The surface of Toxin Y4kP from Terasakiella covered in this example is formed mainly by a stretch of helix and the loop that follows it, with a neighboring strand and other loops at its edges. The binder is a nanobody of 113 residues, with three variable loops, CDR1, CDR2 and CDR3.

Target sequence (possibly one domain of the protein): MQIIWLSSAQNDLRLIRDYIFTENPQAAKKVALRLLDKTKMLADMPEMGRSGRVNGTKELVFQDIPFIVVYQLTTEHIEVLRILHTSQKWPDEF

Starting nanobody: QVQLQESGGGLVQAGGSLRLSCAASGNALGLNVMGWYRQAPGKEREFVAAIDKSGTTNYADSVKGRFTISRDNAKNTVYLQMNSLKPEDTAVYYCASGGRKYWGQGTQVTVSS

A model of the two together, with the target as the first chain:
Amino acid sequence: MQIIWLSSAQNDLRLIRDYIFTENPQAAKKVALRLLDKTKMLADMPEMGRSGRVNGTKELVFQDIPFIVVYQLTTEHIEVLRILHTSQKWPDEF
Amino acid sequence: QVQLQESGGGLVQAGGSLRLSCAASGNALGLNVMGWYRQAPGKEREFVAAIDKSGTTNYADSVKGRFTISRDNAKNTVYLQMNSLKPEDTAVYYCASGGRKYWGQGTQVTVSS
């Protein structure tokens, strides 16, 4: 199943990586790879995420990093909408 | 074509353990991620656990710490070790891969109180 990263999610990933990089470049790489690797699993297991807080979305949750990947599953694609920190306030809509 | 066959389901007392197996046959070499879903009567199918060829795992919150997924790449077989079973774990368990393309027939797991 094809995974489409919306510009919002690409921007989230870049900002997360850049923020961590200023303190620890190796940690920034590990977090980015962790996010990408787990998100790639969706191609084979698209329903792997839990039901999202925003209606119609699903969430990939991580036990070892404080981020959640928010995605939407259509009949043909997986759309990655956002990557949010666990302490952030969720919007009502994406 | 890929066929997925589950085994190992059954009846068990609460607090007990079961181990499910899923064997992939046919042209299974391209399957990177394999995993388990479950469906209880009258409920939607829900994700349980997944594992890729490198051993990266993902678990539903409801099973973390109790279930362990593993795989034998040489046999194209995935295992789900289920410990500390609860009545809420009662469901048909399905092996799945290929982005909704390949599903097993399901194996019944019943946990009595």
């Amino acid at each position: 199943m094809q995974i489409i990263w919306l510009s919002s999610a690409q921007n989230d990933l870049r900002l997360i990586r850049d923020y961590i990089f200023t303190e620890n470049p190796q940690a920034a790489k590990k977090v980015a790879l962790r996010l990408l690797d787990k998100t790639k699993m969706l191609a084979d297991m698209p329903e792997m995420g839990r039901s999202g807080r925003v209606n119609g979305t699903k969430e990939l949750v991580f036990q070892d990093i404080p981020f959640i990947v928010v995605y939407q599953l259509t009949t043909e694609h997986i759309e990655v909408l956002r990557i949010l920190h666990t302490s952030q306030k969720w919007p009502d809509e994406f | 074509q890929v066929q997925l066959q589950e085994s190992g389901g059954g009846l068990v007392q609460a607090g007990g353990s079961l181990r499910l197996s899923c064997a992939a046959s046919g042209n299974a070499l391209g399957l990177n991620v394999m995993g388990w879903y479950r469906q209880a009567p009258g409920k939607e199918r829900e994700f349980v656990a997944a594992i890729d060829k490198s051993g990266t795992t993902n678990y539903a919150d409801s099973v973390k710490g109790r279930f362990t997924i593993s795989r034998d790449n040489a046999k194209n077989t995935v295992y789900l070790q289920m410990n500390s079973l609860k009545p809420e774990d009662t469901a048909v368990y399905y092996c799945a891969s290929g982005g909704r393309k390949y599903w097993g027939q399901g194996t019944q797991v019943t946990v009595s109180s």

Residues are numbered sequentially along each chain, without an antibody numbering scheme. The target's helical residues at the site are Asp37, Lys38, Met41 and Asp44, and the loop continues through Met45, Pro46, Glu47, Met48 and Arg50. Met1, Leu60, Val61, Thr74 and Thr75 complete the patch.

All structures and binding outcomes here come from a structure prediction model, and none has been measured. Every substitution is made in the nanobody, and each mutant is built from and compared with the current lead. Initially this is the starting sequence, which the model cannot place reliably on the target.

## Mutant 1: positions 98 and 99

Changing both Gly98 and Gly99 to Ser, in CDR3, greatly improves the modelled interface. The nanobody now takes up a defined position. Ser99 forms a backbone-to-backbone hydrogen bond with the target's Asp44 and also hydrogen-bonds to its Glu47, while Ser98 just grazes Asp44. Consecutive glycines make a loop very flexible, so the serines may restrain CDR3 as well as offer hydroxyl groups to an acidic surface. Their separate contributions are unknown, and both are carried into the new lead.

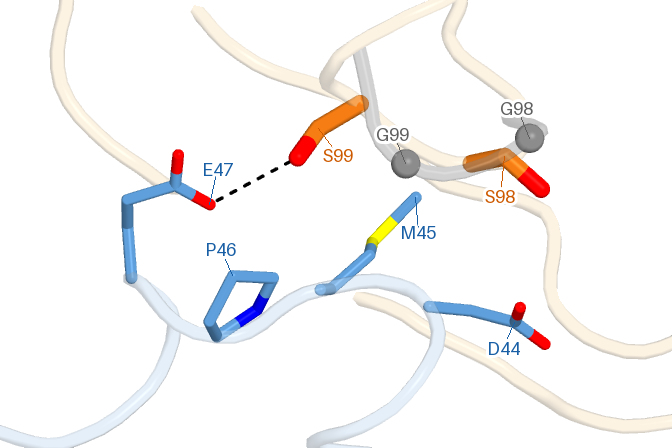
Gly98 and Gly99 to Ser near target Asp44, Met45, Pro46 and Glu47, with the old binder laid onto the new pose, old side chains in gray, new ones in orange and target residues in blue. Each close-up shows one of several predicted models, with close polar atoms joined by dashes; the text follows the consensus of the predictions, so the two can differ.

## Mutant 2: positions 35 and 58

Gly35 to Leu in CDR1, with Asn58 to Gln in CDR2, is strongly disfavored by the calculation. In the lead, Gly35 lightly touches the target's Met45, while Asn58 lies against its Lys38 and Met48, hydrogen-bonding to the lysine and to the methionine's backbone. The mutant has no reliable placement. Leucine may need more room than a glycine site offers, but this pair cannot assign the blame. Neither substitution is kept.

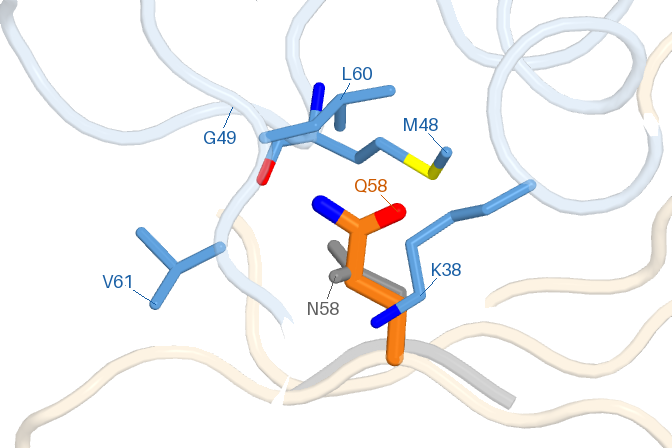
Asn58 to Gln near target Lys38, Met48 and Val61, with the mutant laid onto the earlier pose.

## Mutant 3: position 52

With Asp52 to Ser in CDR2, the nanobody is predicted to bind more tightly. Aspartate only brushes the target's Met41, whereas serine settles against it. A small, neutral residue probably suits this hydrophobic neighbor better than a carboxylate, which is costly to remove from water. The gain comes even though the binder's Thr56 leaves target Asp37 and its Asn58 no longer rests closely on target Lys38. Ser52 joins the lead.

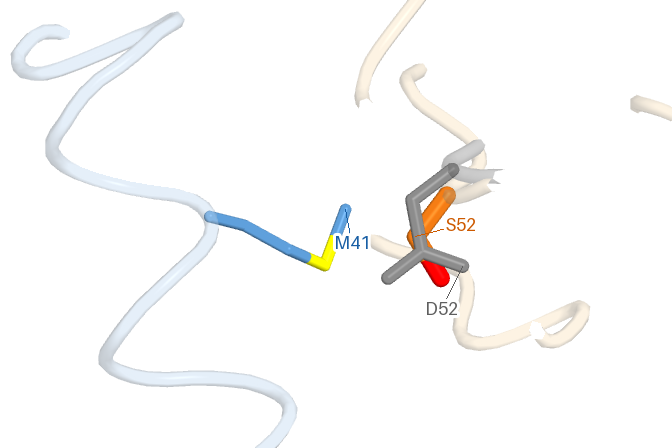
Asp52 to Ser beside target Met41.

## Mutant 4: positions 56 and 58

Thr56 to Ile and Asn58 to Arg, both in CDR2, rank far lower together. In the lead, Thr56 sits against the target's Lys38 and Met41, and Asn58 both contacts Met48 and hydrogen-bonds to its backbone. The model cannot dock the mutant convincingly. Isoleucine removes a hydroxyl, and arginine brings a long, positive side chain near a target lysine; either could be responsible. The lead is unchanged.

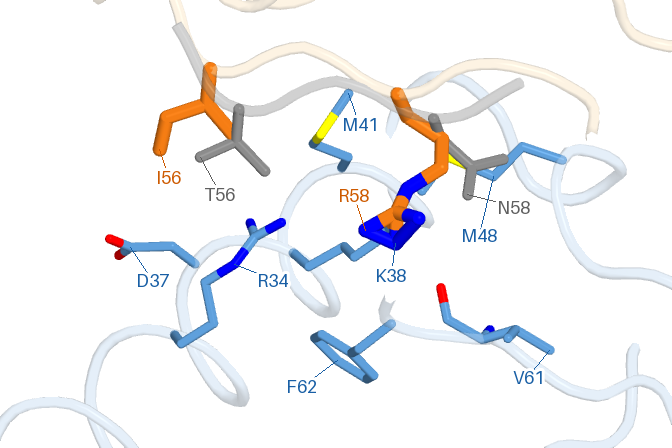
Thr56 to Ile and Asn58 to Arg near target Asp37, Lys38, Met41 and Met48.

## Mutant 5: positions 32 and 98

The modelled interface improves with Asn32 to Lys in CDR1 and Ser98 to Arg in CDR3. Arg98 lies against the target's Asp44, which serine only grazed, while position 32 keeps its marginal contact with that aspartate. The binder's Ser99 also gains a contact with target Met45. Extra positive charge near an acidic residue is a plausible explanation, although neither new side chain forms a salt bridge. The credit belongs to the pair, which is carried forward.

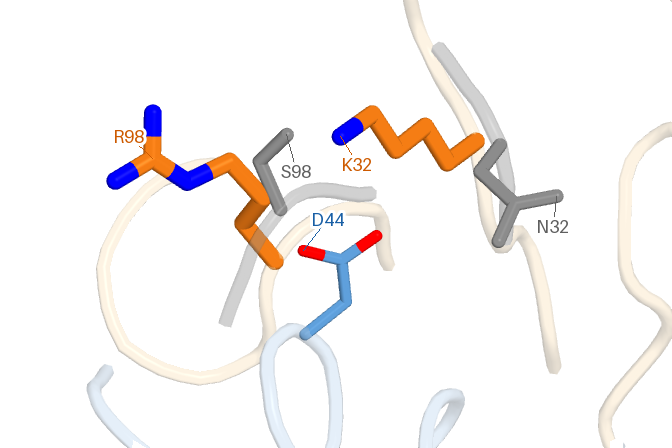
Asn32 to Lys and Ser98 to Arg beside target Asp44.

## Mutant 6: positions 99 and 100

Ser99 to Gly with Arg100 to Asn, in CDR3, is predicted to be very harmful. Gly99 retains the backbone hydrogen bond to the target's Asp44 but loses the contact with Met45 and the hydrogen bond to Glu47. Arg100 had rested on the target's Met1, whereas Asn100 only skims Glu47. The backbone bond alone is evidently not enough to preserve the lead's standing, and both substitutions are dropped.

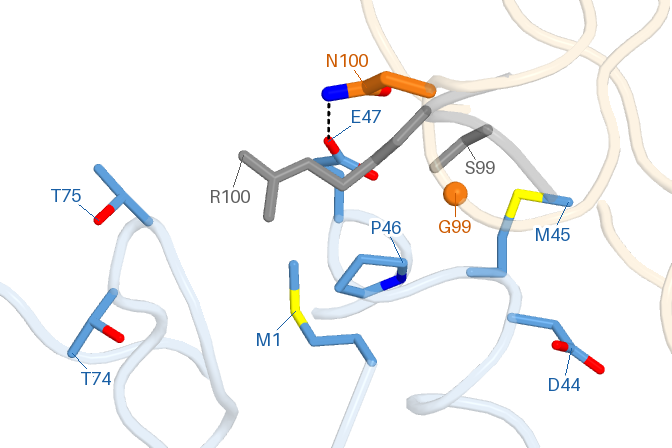
Ser99 to Gly and Arg100 to Asn near target Met1, Asp44, Met45 and Glu47.

## Mutant 7: position 98

Arg98 to Gly, alone in CDR3, ranks lower. The contact with the target's Asp44 disappears, and the effect spreads next door. The binder's Ser99 trades its backbone-to-backbone bond with Asp44 for a different hydrogen bond to that residue, and loses its hold on target Met45 and Glu47. A side chain at 98 therefore seems to help position its neighbor. The lead keeps Arg98.

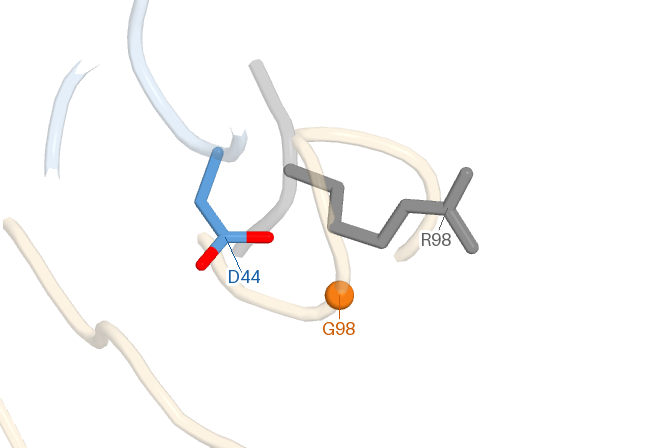
Arg98 to Gly beside target Asp44.

## Mutant 8: positions 52 and 98

Combining Ser52 to Leu in CDR2 with Arg98 to Gly in CDR3 makes the modelled interface deteriorate sharply. The lead uses these positions to contact the target's Met41 and Asp44, respectively, but the mutant finds no dependable binding position. Gly98 alone was less damaging, which suggests that leucine adds to the harm. Although it matches methionine chemically, it may be too large for the space. Neither change is retained.

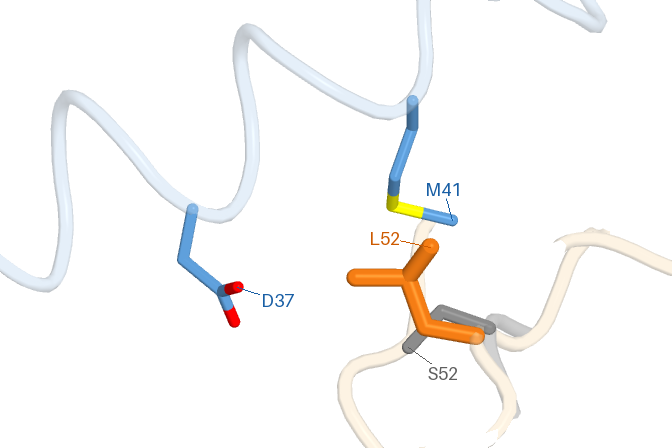
Ser52 to Leu near target Asp37 and Met41.

## Mutant 9: positions 32 and 101

A mutant carrying Lys32 to Ser in CDR1 and Lys101 to Arg in CDR3 is predicted to bind more weakly. The local contacts do not explain this: position 32 still brushes the target's Asp44, and neither residue at 101 touches the target consistently. Elsewhere, the binder's Arg98 loses its contact with Asp44 and its Arg100 leaves target Met1, hinting at an indirect shift in CDR3. Both lysines stay.

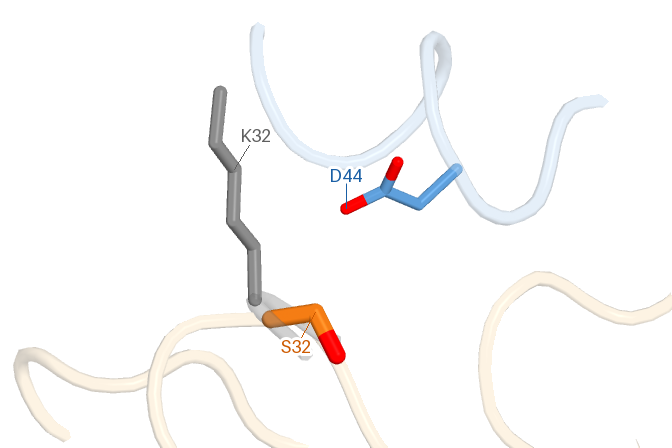
Lys32 to Ser beside target Asp44.

## Mutant 10: position 35

The calculation strongly disfavors Gly35 to Asp in CDR1. Glycine lies at the edge of contact with the target's Met45, and with aspartate the model no longer settles on a complex. This single substitution shows that position 35 is sensitive in its own right. Added volume, a charge beside a hydrophobic residue, or both could be the cause. Gly35 remains.

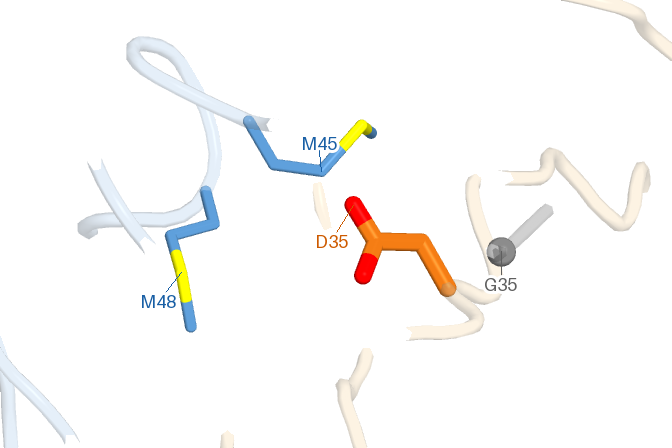
Gly35 to Asp near target Met45 and Met48.

## Mutant 11: positions 58 and 98

Asn58 to Gln in CDR2, with Arg98 to Lys in CDR3, is predicted to be harmless, ranking about level with the lead. Glutamine reproduces the hydrogen bonds to the target's Lys38 and Met48 backbone, along with the contact against Met48. Lysine rests on target Asp44 as arginine did. Each substitution conserves its chemistry, and the tolerance of Gln58 points to Leu35 as the likelier problem in mutant 2. With no gain, the current lead stands.

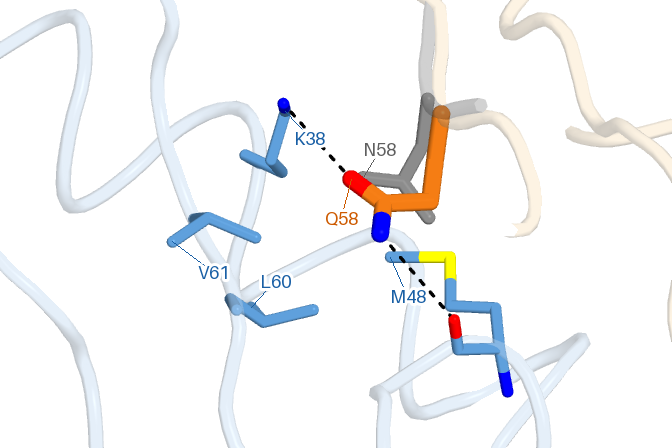
Asn58 to Gln near target Lys38, Met48, Leu60 and Val61.

## Mutant 12: positions 35 and 98

Gly35 to His in CDR1, paired with Arg98 to Lys in CDR3, ranks far lower. The lead's contacts from these positions to target Met45 and Asp44 give way to an uncertain placement. Since Lys98 was tolerated in mutant 11, suspicion falls on histidine, whose ring may not fit beside Met45. The pair is discarded.

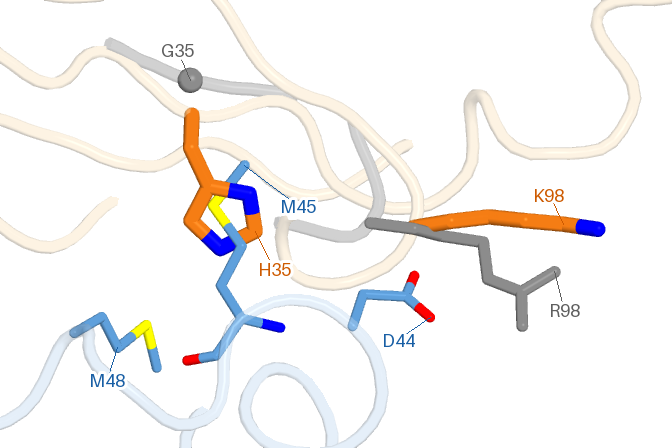
Gly35 to His and Arg98 to Lys near target Asp44, Met45 and Met48, with the mutant laid onto the earlier pose.

## Mutant 13: positions 58 and 97

The modelled interface deteriorates with Asn58 to Val in CDR2 and Ser97 to Gly in CDR3. Valine contacts the target's Lys38, Met41 and Met48 but cannot make the amide's hydrogen bonds. Gly97 skims target Asp44 and Met45, where serine skimmed only Met45. The binder's Thr56 and Thr57 also let go of Lys38, and its Arg100 leaves target Met1. Hydrophobic contact seems a poor replacement for the polar network, though Gly97 may share the blame. The lead is retained.

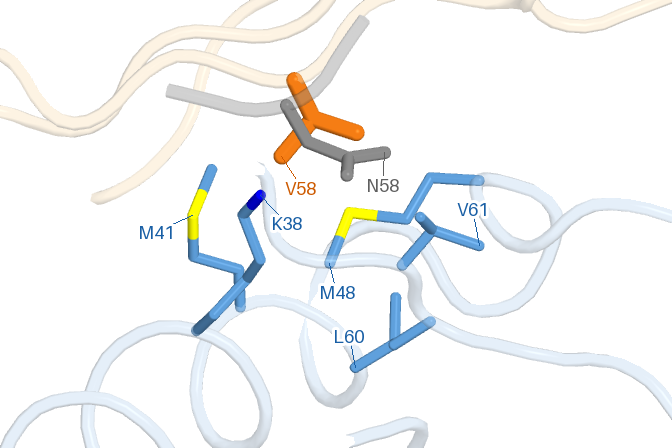
Asn58 to Val near target Lys38, Met41 and Met48.

## Mutant 14: positions 52 and 57

Ser52 to Gly and Thr57 to Gln, both in CDR2, leave the ranking essentially unchanged. Gly52 has only a faint contact with the target's Met41, and Gln57 merely brushes its Lys38, to which the Thr57 backbone was hydrogen-bonded. Neither original interaction appears essential. The benefit of Ser52 may thus have come largely from removing aspartate. These substitutions are not adopted.

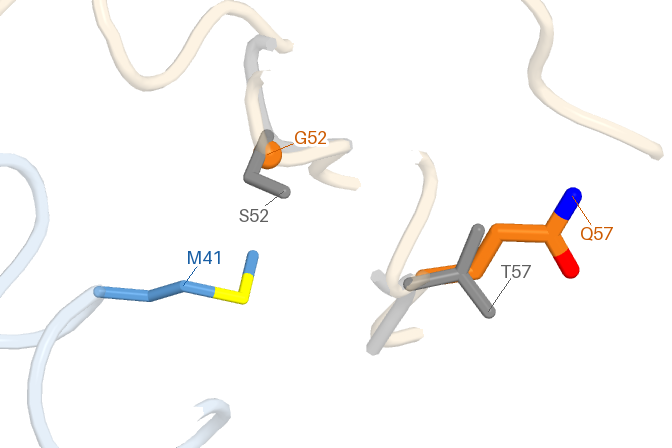
Ser52 to Gly and Thr57 to Gln, shown with target Met41.

## Mutant 15: position 100

Arg100 to Leu in CDR3 is predicted to be harmful. Leucine does not take over the contact with the target's Met1 and only grazes its Glu47. The binder's Arg98 also loses its contact with target Asp44, while Ser99 loses Met45 and its hydrogen bond to Glu47. Arginine's reach and positive charge may help seat the whole loop on this acidic surface, which would also fit the result with Asn100. Arg100 is kept.

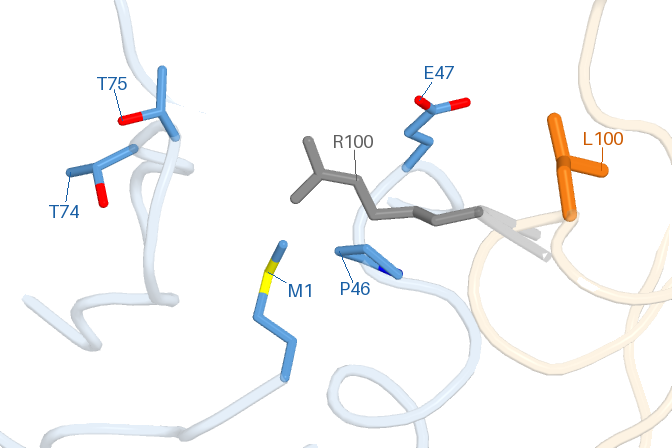
Arg100 to Leu near target Met1, Pro46, Glu47, Thr74 and Thr75.

## Mutant 16: position 35

With Gly35 to Tyr in CDR1, predicted binding is much weaker. The light contact with the target's Met45 is replaced by no credible docking at all. Hydrophobic, acidic and aromatic residues at 35 have now all accompanied this result, so lack of space is the simplest common explanation. The lead keeps glycine.

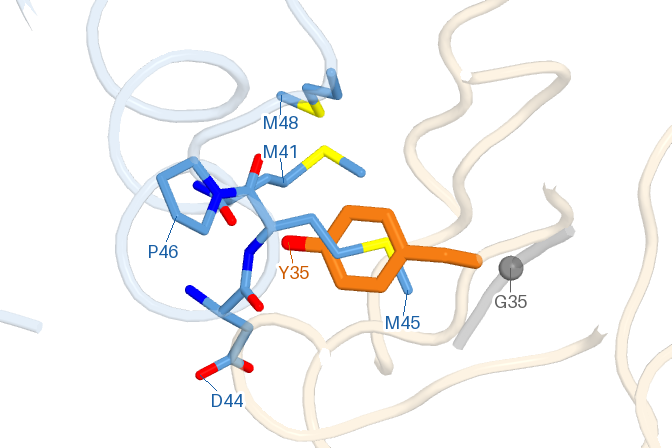
Gly35 to Tyr near target Met41, Met45 and Met48, with the mutant laid onto the earlier pose.

## Mutant 17: positions 50 and 98

Ala50 to Tyr in CDR2, together with Arg98 to Tyr in CDR3, is heavily disfavored by the calculation. In the lead, Ala50 lightly touches the target's Met41 and Met45, and Arg98 lies on its Asp44. The mutant cannot be positioned with any certainty. A ring at 50 may crowd the methionines, while Tyr98 removes a positive charge beside the aspartate, and these effects cannot be separated. Neither tyrosine is carried forward.

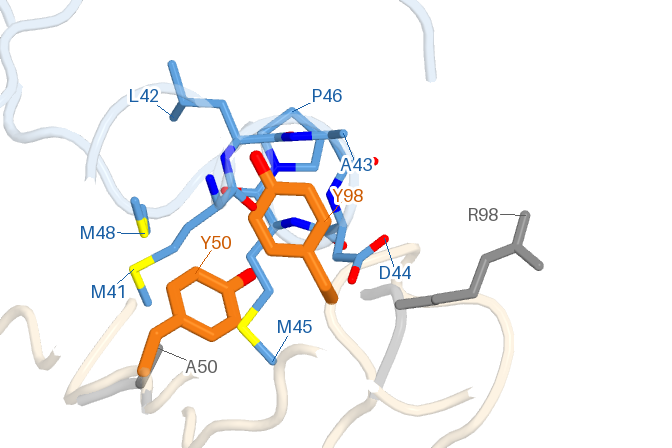
Ala50 and Arg98 to Tyr near target Met41, Asp44 and Met45, with the mutant laid onto the earlier pose.

## Mutant 18: positions 52 and 99

Ser52 to Gly in CDR2 with Ser99 to Met in CDR3 ranks lower. Gly52 again loosens the contact with the target's Met41. Met99 keeps the backbone bond to target Asp44 and lies against Pro46 and Glu47, but gives up the Met45 contact and the hydrogen bond to Glu47. Gly52 was tolerated in mutant 14, so methionine is the likelier cause; like glycine at 99, it lacks serine's hydroxyl. The lead is unchanged.

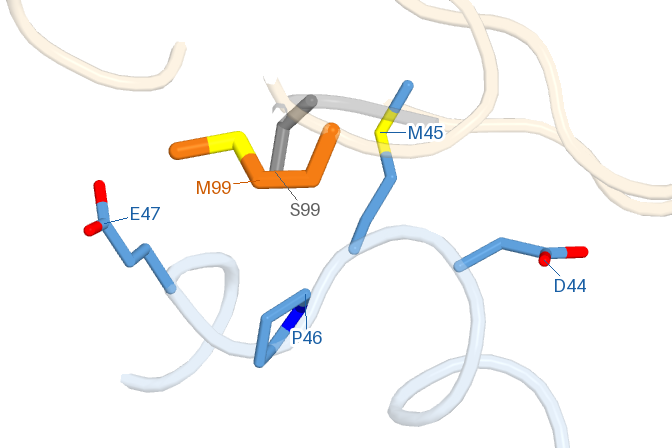
Ser99 to Met near target Asp44, Met45, Pro46 and Glu47.

## The resulting design

The best design overall is mutant 5, which differs from the start by Asn32 to Lys, Asp52 to Ser, Gly98 to Arg and Gly99 to Ser. It ranks far higher than the starting nanobody, although confidence in its predicted interface is only moderate.

Final nanobody: QVQLQESGGGLVQAGGSLRLSCAASGNALGLKVMGWYRQAPGKEREFVAAISKSGTTNYADSVKGRFTISRDNAKNTVYLQMNSLKPEDTAVYYCASRSRKYWGQGTQVTVSS

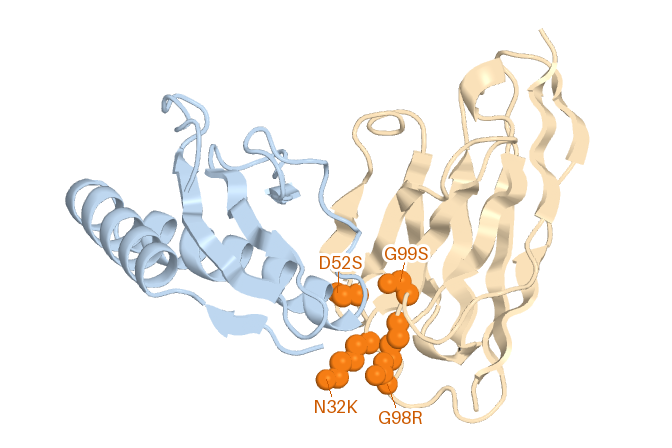
The final complex, with the target in pale blue, the binder in pale orange and side chains that differ from the start as orange spheres.

## What the predictions favor

Against the target's Asp44 and Glu47, the predictions favor a polar, positively charged CDR3. Serine at 99 bonds to both residues, flanked by arginine or lysine at 98, against Asp44, and arginine at 100, reaching target Met1. Mutants with glycine at 98 or 99, methionine at 99, or leucine or asparagine at 100 all rank lower than the lead they came from.

Near the target's Met41 and Met45, small binder residues are favored: glycine at 35, serine or glycine at 52 and, less certainly, alanine at 50. Bulk at these positions, and aspartate at 35 or 52, are best avoided. Beside the target's Lys38 and Met48, binder position 58 does best with an amide, either asparagine or glutamine, while the neighboring Thr56 contacts Lys38 and Met41.

The rest of the modelled interface comes from binder residues that were never varied. Val33 lies against target Met41, Asp44 and Met45, with a backbone hydrogen bond to Asp44. In the framework, Tyr37 contacts target Met45 and hydrogen-bonds to Glu47, Phe47 rests on target Met48, and Asp61 forms a salt bridge with target Arg50. With these residues already covering the methionines, the calculation favors preserving hydrogen bonds and leaving room over adding hydrophobic bulk.